Client: What is the target?

Consultant: It is a fibronectin type-III domain-containing protein from Cyclorrhapha, a group of flies, and we may be looking at just one domain. The site spans a beta-sheet face and adjoining loops.

Client: My binder is a nanobody, numbered sequentially along the chain rather than by an antibody scheme.

Target: VPSQPSNFRATDIGETAVTLQWSRPTHSSENIVHYELYWNDTYANQDHHKRISNTESYTLDGLYPDTLYYIWLAARSQRGEGATTPPIPVRTKQYGKHF

Starting nanobody: QVQLQESGGGLVQPGGSLRLSCAASGRDVNIVFSSWFRQAPGKEREFVATASANSEYIFYADSVQGRFTVSRDNAKNTVYLQMNSLKPEDTAVYYCAILVPLPKSKFILYWGQGTQVTVSS

The two are predicted to dock like this:
């Protein structure tokens, strides 16, 4: 299975959305078919998951404003889901904060 | 399963200080993130602070920035919230939460039962 994606980070944090960027695993010979995105919604105390296409950027939307999320990512090959990144914390902005 | 027990709440005058503790017990407790939230009567629970185990990430709500400090004691599996320069607006039930790894590279958030902090003359 693949190693963890590289350089996973939030690059644009909005009120209800966050743009995430990463690079494919650096120590994997396997073909990546998809990525698996996970986040924990601290407002609702719920875990979420979405399978996303083989890209290196994704905008996660539908989030609550002024809310802390923990987000992590894994690559998937034909052999299965690989190792995840460490979780990153993202706090969405309050309405009216556009700096 | 992990259980969290908050302590250190109480009644304090404006300008005073309190130190909240959140002790984690259970098998294989490995705290990746700790967080503090609070809920005042009639209001929704709001974020107060979060910190990673390696201190790479430390965030505070604007309303507490500069007055509250998170810390931890890994030997005791305990996280702390030092609250200084307390204001009546800080009156709330304070909850800790911790993010813990699970098998297959998953994570779960555990919540404590809460401790009351009251700031009044």
């Amino acid at each position: 299975v693949p190693s963890q994606p590289s350089n996973f980070r939030a690059t644009d944090i909005g009120e209800t959305a966050v743009t995430l960027q990463w690079s494919r695993p650096t120590h994997s010979s396997e073909n990546i078919v998809h990525y698996e995105l996970y986040w924990n919604d601290t407002y609702a105390n719920q875990d979420h998951h979405k399978r996303i296409s083989n890209t290196e950027s994704y905008t996660l939307d539908g989030l609550y404003p002024d809310t802390l999320y923990y987000i992590w990512l894994a690559a998937r090959s034909q052999r299965g889901e690989g190792a995840t990144t460490p979780p990153i914390p993202v706090r969405t902005k309050q309405y009216g904060k556009h700096f | 399963q992990v259980q969290l027990q908050e302590s250190g709440g109480g009644l304090v005058q404006p300008g005073g200080s309190l130190r909240l503790s959140c002790a984690a017990s259970g098998r294989d407790v490995n705290i990746v993130f700790s967080s503090w939230f609070r809920q005042a009567p009639g209001k929704e629970r709001e974020f107060v602070a979060t910190a990673s185990a390696n201190s790479e990430y430390i965030f505070y709500a604007d309303s507490v920035q500069g007055r509250f400090t998170v810390s931890r004691d890994n030997a005791k599996n305990t996280v702390y919230l030092q609250m200084n320069s307390l204001k009546p607006e800080d009156t709330a039930v304070y909850y800790c939460a911790i993010l813990v790894p699970l098998p297959k590279s998953k994570f779960i958030l555990y919540w404590g039962q809460g401790t009351q902090v009251t700031v009044s003359s």

How are its variants judged?

Consultant: All structures and binding effects here are computed, not measured. Each variant is compared with the parent sequence, meaning the best design so far. Initially, all three binding loops (CDRs) and some framework residues meet the target, around its Leu68, Tyr70, Trp72, Pro87 and Pro89.

Client: What does Ser35→Ile + Leu109→Phe do?

Consultant: It underperforms in silico. In CDR1, Ser35 hydrogen-bonds to target Tyr70, whereas isoleucine has no hydroxyl and leans on target Leu68. In CDR3, Phe109 keeps leucine's contacts with target Asn40 and Thr42 and adds Tyr70. The lost hydrogen bond may outweigh that gain.

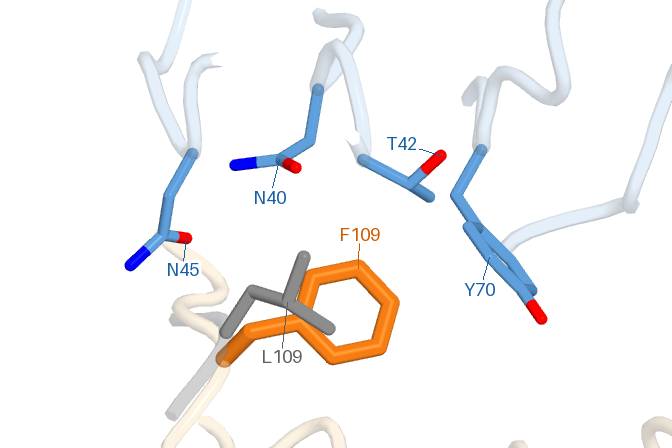
Leu109→Phe beside Asn40, Thr42, Asn45 and Tyr70, with the old side chain gray, the new one orange and target residues blue. Throughout, dashed lines are the polar contacts of just the one model drawn; the text counts only contacts that most of the models share.

Client: And Phe107→Trp + Leu109→Tyr?

Consultant: The predicted effect is strongly negative. Phe107 in CDR3 normally rests against target Trp72 and Pro87, but this variant has no reliable placement. Two larger side chains may crowd the interface.

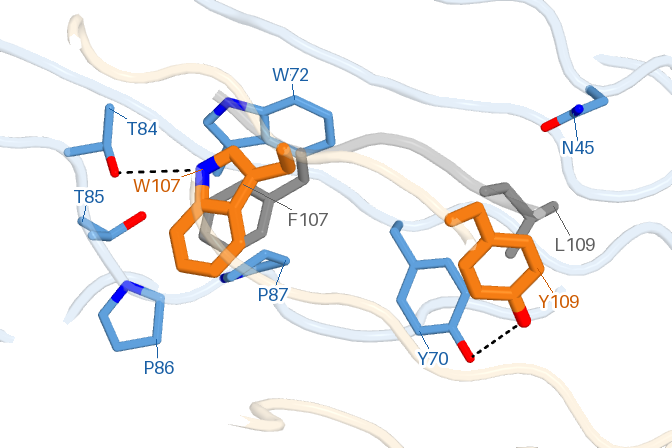
Phe107→Trp + Leu109→Tyr near target Asn45, Tyr70, Trp72 and Pro87.

Client: What about Ser105→Thr + Ile108→Arg, both in CDR3?

Consultant: This pair outperforms in silico and becomes the parent sequence. Ser105 only lay against target Thr84. Threonine keeps that contact, nestles against and hydrogen-bonds to target Glu81, and makes a backbone hydrogen bond to target Trp72. Arg108 forms a salt bridge with target Asp47, where isoleucine had no regular partner. Either polar gain could be responsible.

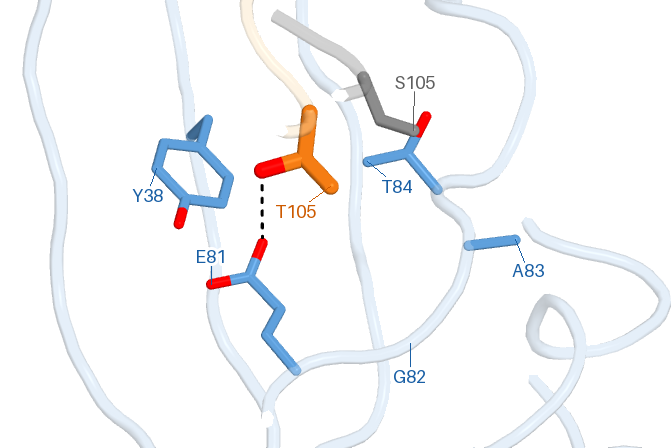
Ser105→Thr with target Tyr38, Glu81 and Thr84.

Client: How does Phe33→Ile fare?

Consultant: It is predicted to strengthen binding and is carried forward. This CDR1 side chain still meets target Tyr70, Pro87 and Pro89, and now also Ile88. Nearby, binder Thr50 moves from target Leu68 to Pro89 and gives up its hydrogen bond to Tyr70, while Ser35 regains its own. A compact, branched side chain may let the surfaces settle together better.

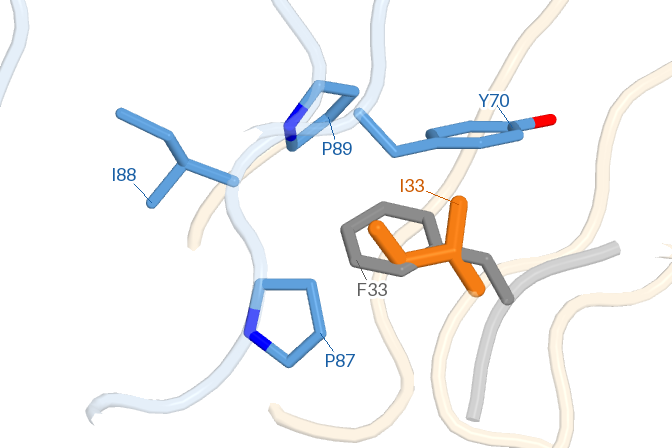
Phe33→Ile among target Tyr70, Pro87, Ile88 and Pro89.

Client: Suppose we add Ser52→Thr + Leu99→Phe + Pro101→Tyr + Pro103→Gly.

Consultant: The predicted effect is positive, so all four join the parent sequence. In CDR3, Phe99 extends leucine's contacts with target Tyr70 and Pro87 to Asn40 and Trp72, plausibly suiting this ring-rich patch. In CDR2, Thr52 newly reaches target Pro89. Tyr101 just grazes target Thr84, and Gly103 has no lasting contact, though replacing prolines could relax the loop. The credit cannot be divided from this variant alone.

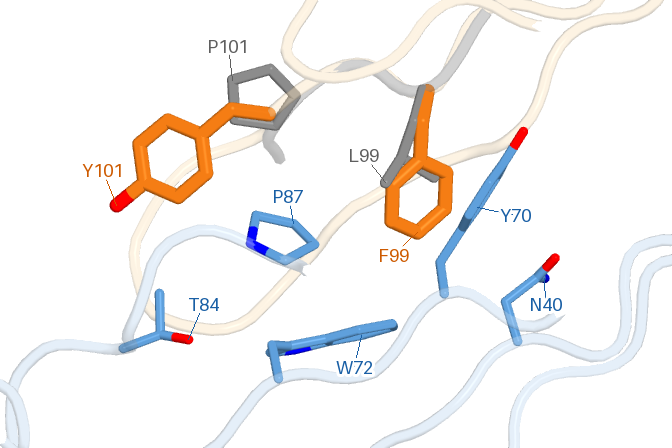
Leu99→Phe + Pro101→Tyr with target Asn40, Tyr70, Trp72, Thr84 and Pro87.

Client: What happens with Ile33→Ala + Ser35→Thr?

Consultant: Predicted binding is about unchanged, and the parent sequence stays. Ala33 retains target Tyr70 but loses Pro87 and Pro89. Thr35 preserves the hydrogen bond to Tyr70 and adds target Leu68, which may compensate.

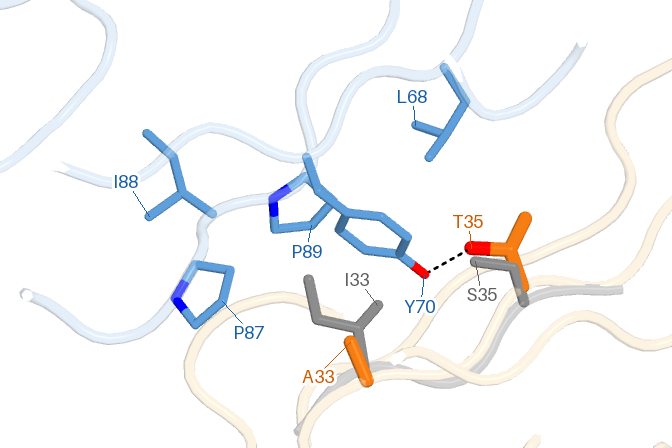
Ile33→Ala + Ser35→Thr beside target Leu68, Tyr70, Pro87 and Pro89.

Client: And Ile33→Phe + Tyr57→Glu?

Consultant: That underperforms badly in silico. Tyr57 in CDR2 covers target Ile88 and Pro89, while glutamate only skims Pro89, and binder Thr50 and Thr52 lose that proline too. A charge probably suits this nonpolar patch poorly. However, Phe33 also undoes an earlier gain, despite keeping isoleucine's contacts.

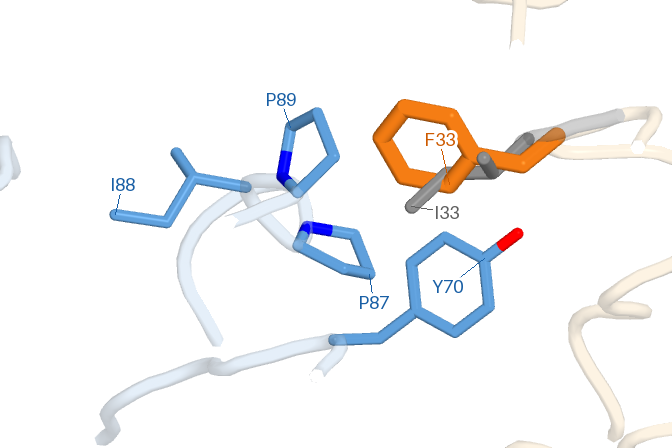
Ile33→Phe with target Tyr70, Pro87, Ile88 and Pro89.

Client: How about Ile33→Glu + Phe99→Tyr?

Consultant: It is predicted to weaken binding sharply, and no dependable arrangement emerges. Both parent residues lie against target Tyr70 and Pro87. Burying a carboxylate or an added hydroxyl there could be costly.

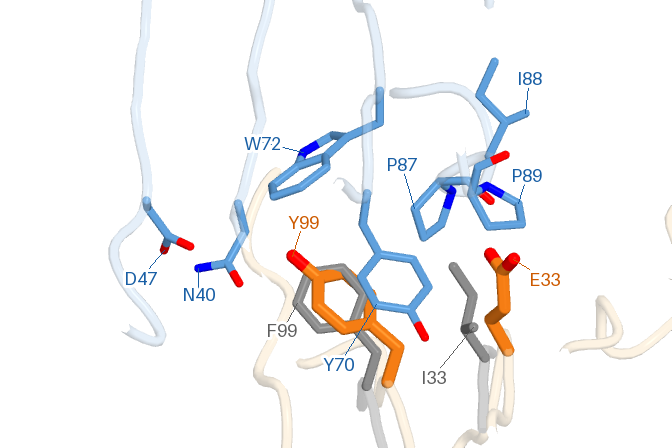
Phe99→Tyr + Ile33→Glu near target Tyr70, Trp72, Pro87 and Pro89.

Client: What comes of Ile33→Leu + Ser35→Arg + Tyr57→Lys + Phe99→Thr?

Consultant: The predicted effect is heavily negative, with the docking too uncertain to read contacts. Long, charged side chains replace Ser35 at target Tyr70 and Tyr57 at target Ile88 and Pro89, while position 99 loses its ring. Several of these changes could contribute.

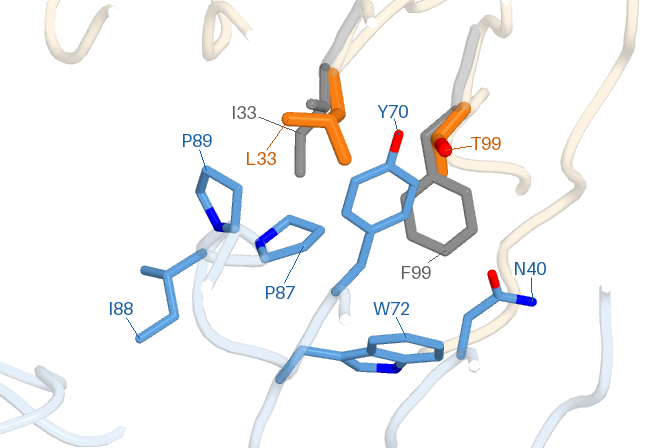
Ile33→Leu + Phe99→Thr overlaid on the parent's pose, near target Tyr70, Trp72, Pro87 and Pro89.

Client: Does Phe59→Tyr matter?

Consultant: It makes little difference in silico and is not kept. Phe59 in CDR2 touches target Leu68, Pro89 and Arg91, whereas tyrosine retains only Pro89. The lost contacts may be minor ones.

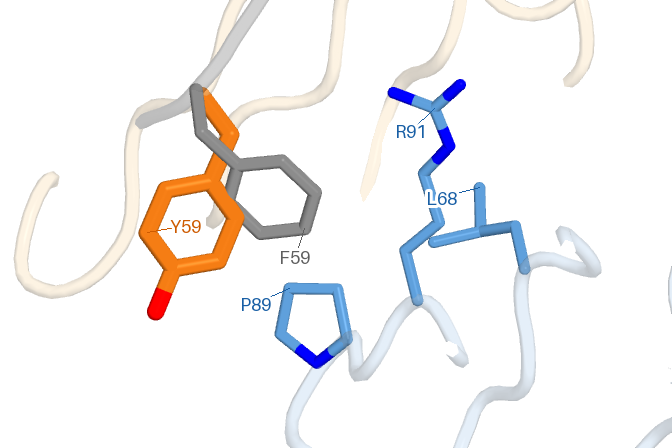
Phe59→Tyr beside target Leu68, Pro89 and Arg91.

Client: What about Tyr101→Leu?

Consultant: This substitution is predicted to weaken binding. Tyrosine only brushes target Thr84, and leucine finds no consistent partner. Yet binder Thr105 loses its contact with target Tyr38 and its hydrogen bonds to Trp72 and Glu81. I infer that Tyr101 helps hold CDR3 in shape.

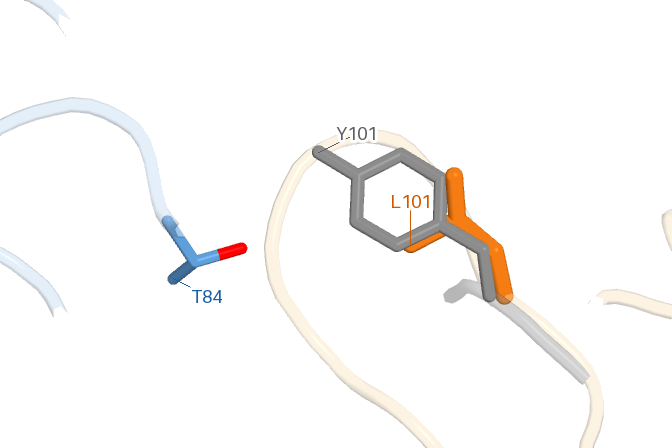
Tyr101→Leu near target Thr84.

Client: And Ile33→Val + Phe99→Leu + Tyr101→Lys + Arg108→Lys?

Consultant: The combination underperforms in silico. Val33 loses target Pro87, and Leu99 loses target Asn40 and Trp72. Neither lysine engages the target steadily, but Arg108 no longer does so in the parent sequence either. Binder Thr105 again drops its hydrogen bonds, consistent with a supporting role for Tyr101.

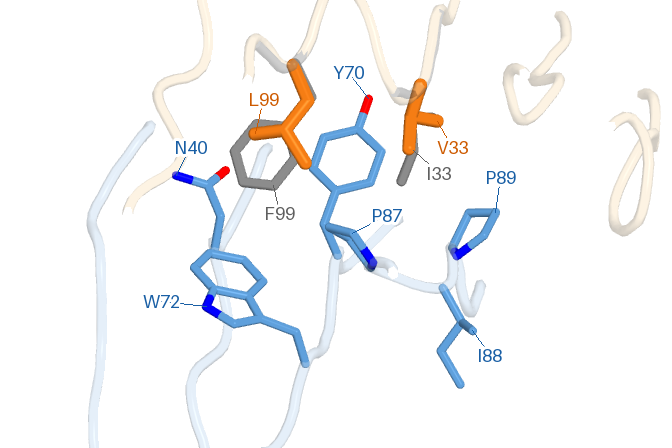
Phe99→Leu + Ile33→Val among target Asn40, Tyr70, Trp72, Pro87 and Pro89.

Client: How does Val32→Ala + Phe99→Leu compare?

Consultant: The predicted effect is roughly neutral, so the parent sequence stands. Ala32 in CDR1 still touches target Pro87. Leu99 gives up target Asn40 and Trp72 but holds Tyr70 and Pro87, and binder Leu109 gains Tyr70. An aromatic ring at 99 therefore seems dispensable, at least alongside Ala32.

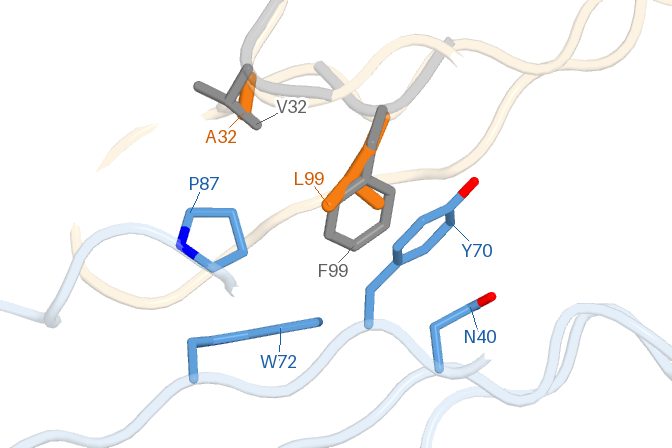
Phe99→Leu + Val32→Ala with target Asn40, Tyr70, Trp72 and Pro87.

Client: And Phe99→Thr alone?

Consultant: It is predicted to weaken binding greatly. Threonine loses target Asn40, Trp72 and Pro87 and scarcely reaches Tyr70, while binder Thr105 loses its hydrogen bond to target Glu81. Unlike leucine, this short, polar side chain probably leaves the hydrophobic patch unfilled.

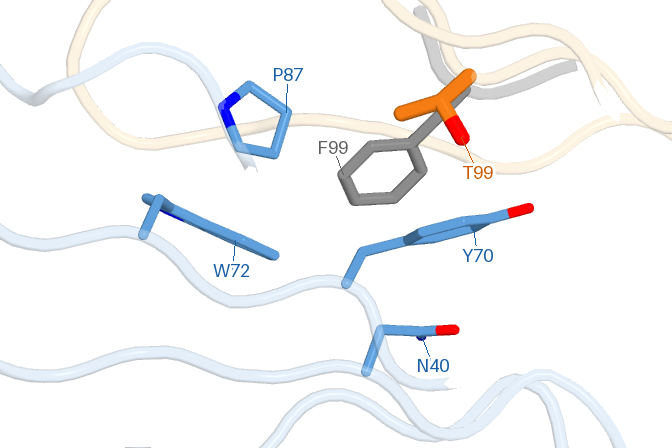
Phe99→Thr near target Asn40, Tyr70, Trp72 and Pro87.

Client: What of Val32→His + Ile33→Arg + Ser35→Gly + Thr105→Ser?

Consultant: It underperforms by a wide margin in silico, without a credible bound structure. The substitutions put polar bulk where the binder meets target Pro87, remove the hydroxyl that bonds to target Tyr70, and trim the side chain beside target Glu81. Their individual costs are unknown.

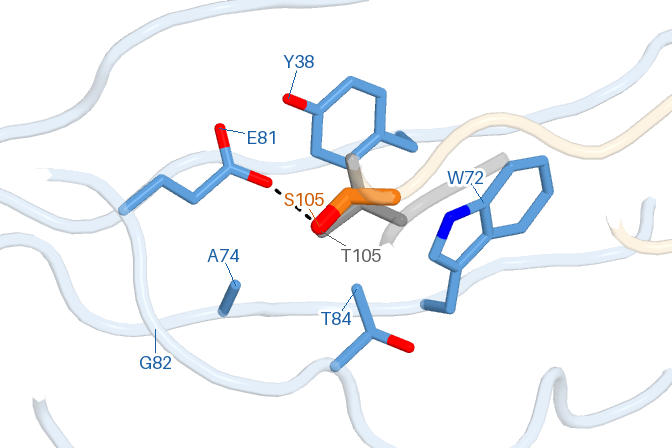
Thr105→Ser with target Tyr38, Trp72, Glu81 and Thr84.

Client: Where does Ser35→Arg + Leu109→Ile land?

Consultant: The predicted effect is severely negative, and the binding geometry is unresolved. Arginine may be too large for serine's place beside target Tyr70. Isoleucine's different branching could also disturb Leu109's fit against target Thr42 and Asn45.

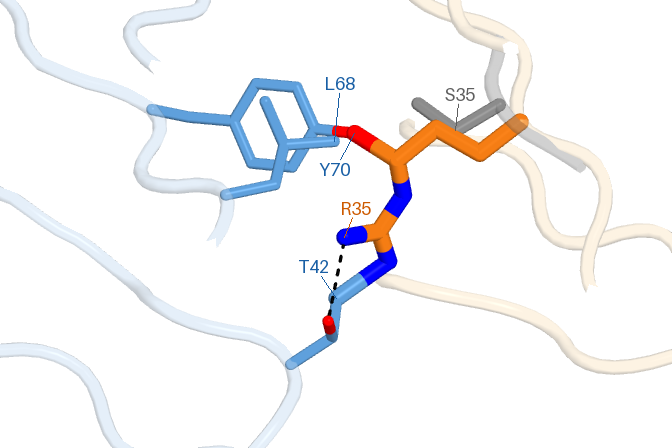
Ser35→Arg near target Thr42, Leu68 and Tyr70.

Client: How about Ile33→Arg + Phe107→Leu?

Consultant: This variant falls far below the parent sequence in silico and cannot be placed reliably. Arginine would bring charge to target Tyr70, Pro87 and Pro89, while leucine removes the ring lying against target Trp72, Thr84 and Pro87. Either might be damaging.

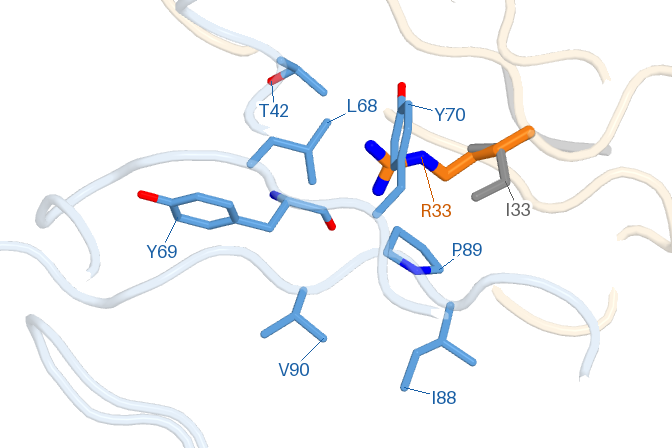
Ile33→Arg overlaid on the parent's pose, near target Leu68, Tyr70, Ile88 and Pro89.

Client: And Thr52→Phe + Leu109→Ser?

Consultant: They are predicted to weaken binding substantially, leaving no trustworthy contacts to inspect. Phenylalanine may crowd threonine's spot at target Pro89, and serine may be too small to cover target Thr42 and Asn45.

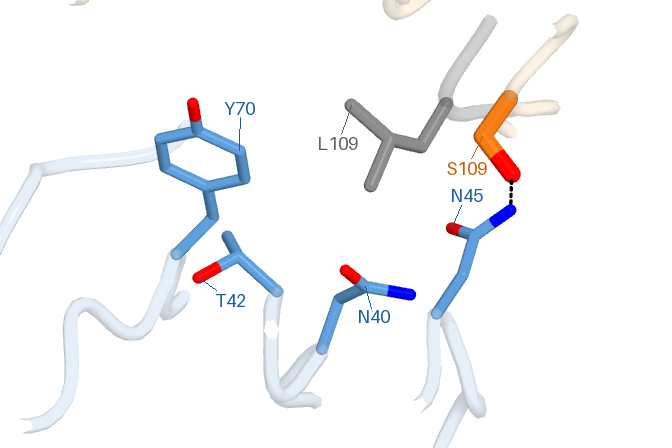
Leu109→Ser beside target Asn40, Thr42, Asn45 and Tyr70.

Client: What does Phe59→Trp + Phe99→Val + Lys104→Ser + Phe107→Ile give?

Consultant: A large negative predicted effect. Trp59 keeps target Pro89 but trades Leu68 and Arg91 for Val90. Val99 loses target Asn40 and Trp72, Ile107 loses target Thr84, and Ser104, like lysine, makes only glancing contact. Binder Thr105 also sheds its hydrogen bonds. Shrinking both CDR3 phenylalanines may unseat the loop, though the substitutions are not separated here.

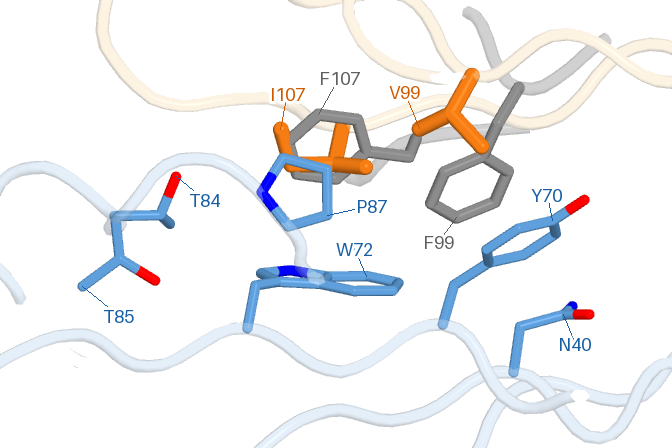
Phe107→Ile + Phe99→Val with target Asn40, Tyr70, Trp72, Thr84 and Pro87.

Client: Which design comes out best overall?

Consultant: The one carrying Phe33→Ile + Ser52→Thr + Leu99→Phe + Pro101→Tyr + Pro103→Gly + Ser105→Thr + Ile108→Arg. It far outperforms the start in silico and has a confidently predicted interface, though real binding is unknown.

Its sequence: QVQLQESGGGLVQPGGSLRLSCAASGRDVNIVISSWFRQAPGKEREFVATATANSEYIFYADSVQGRFTVSRDNAKNTVYLQMNSLKPEDTAVYYCAIFVYLGKTKFRLYWGQGTQVTVSS

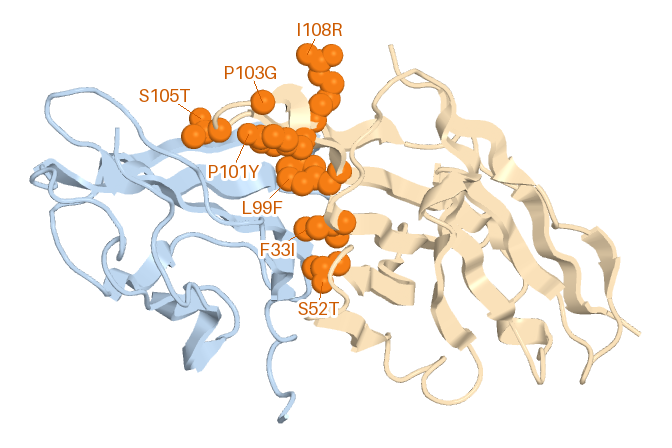
The whole final complex, with the target pale blue, the binder pale orange and side chains that differ from the start as orange spheres.

Client: So what does this target want from a binder?

Consultant: The predictions favor nonpolar coverage of target Tyr70, Trp72, Pro87 and Pro89. Binder position 99 suits a sizeable hydrophobic residue, phenylalanine or apparently leucine, and Phe107 sits beside it on the same patch. Isoleucine beats phenylalanine at 33, and alanine is tolerated together with Thr35. Thr50, Thr52, Tyr57 and Phe59 surround target Pro89, with tyrosine also acceptable at 59, while Leu109 covers target Thr42 and Asn45.

They also favor specific polar contacts: a small hydroxyl-bearing residue at 35 for target Tyr70, and Thr105 bonding to target Glu81 and Trp72, seemingly supported by Tyr101. The final model includes a salt bridge from binder Asp62 to target Lys97, but no variant tests it, and the one from Arg108 does not persist.

The clearest things to avoid are threonine at 99 and replacing Tyr101. Charge at 33, 35 or 57 and changes at 107 or 109 also accompany weaker predicted binding, although always in combination with other substitutions.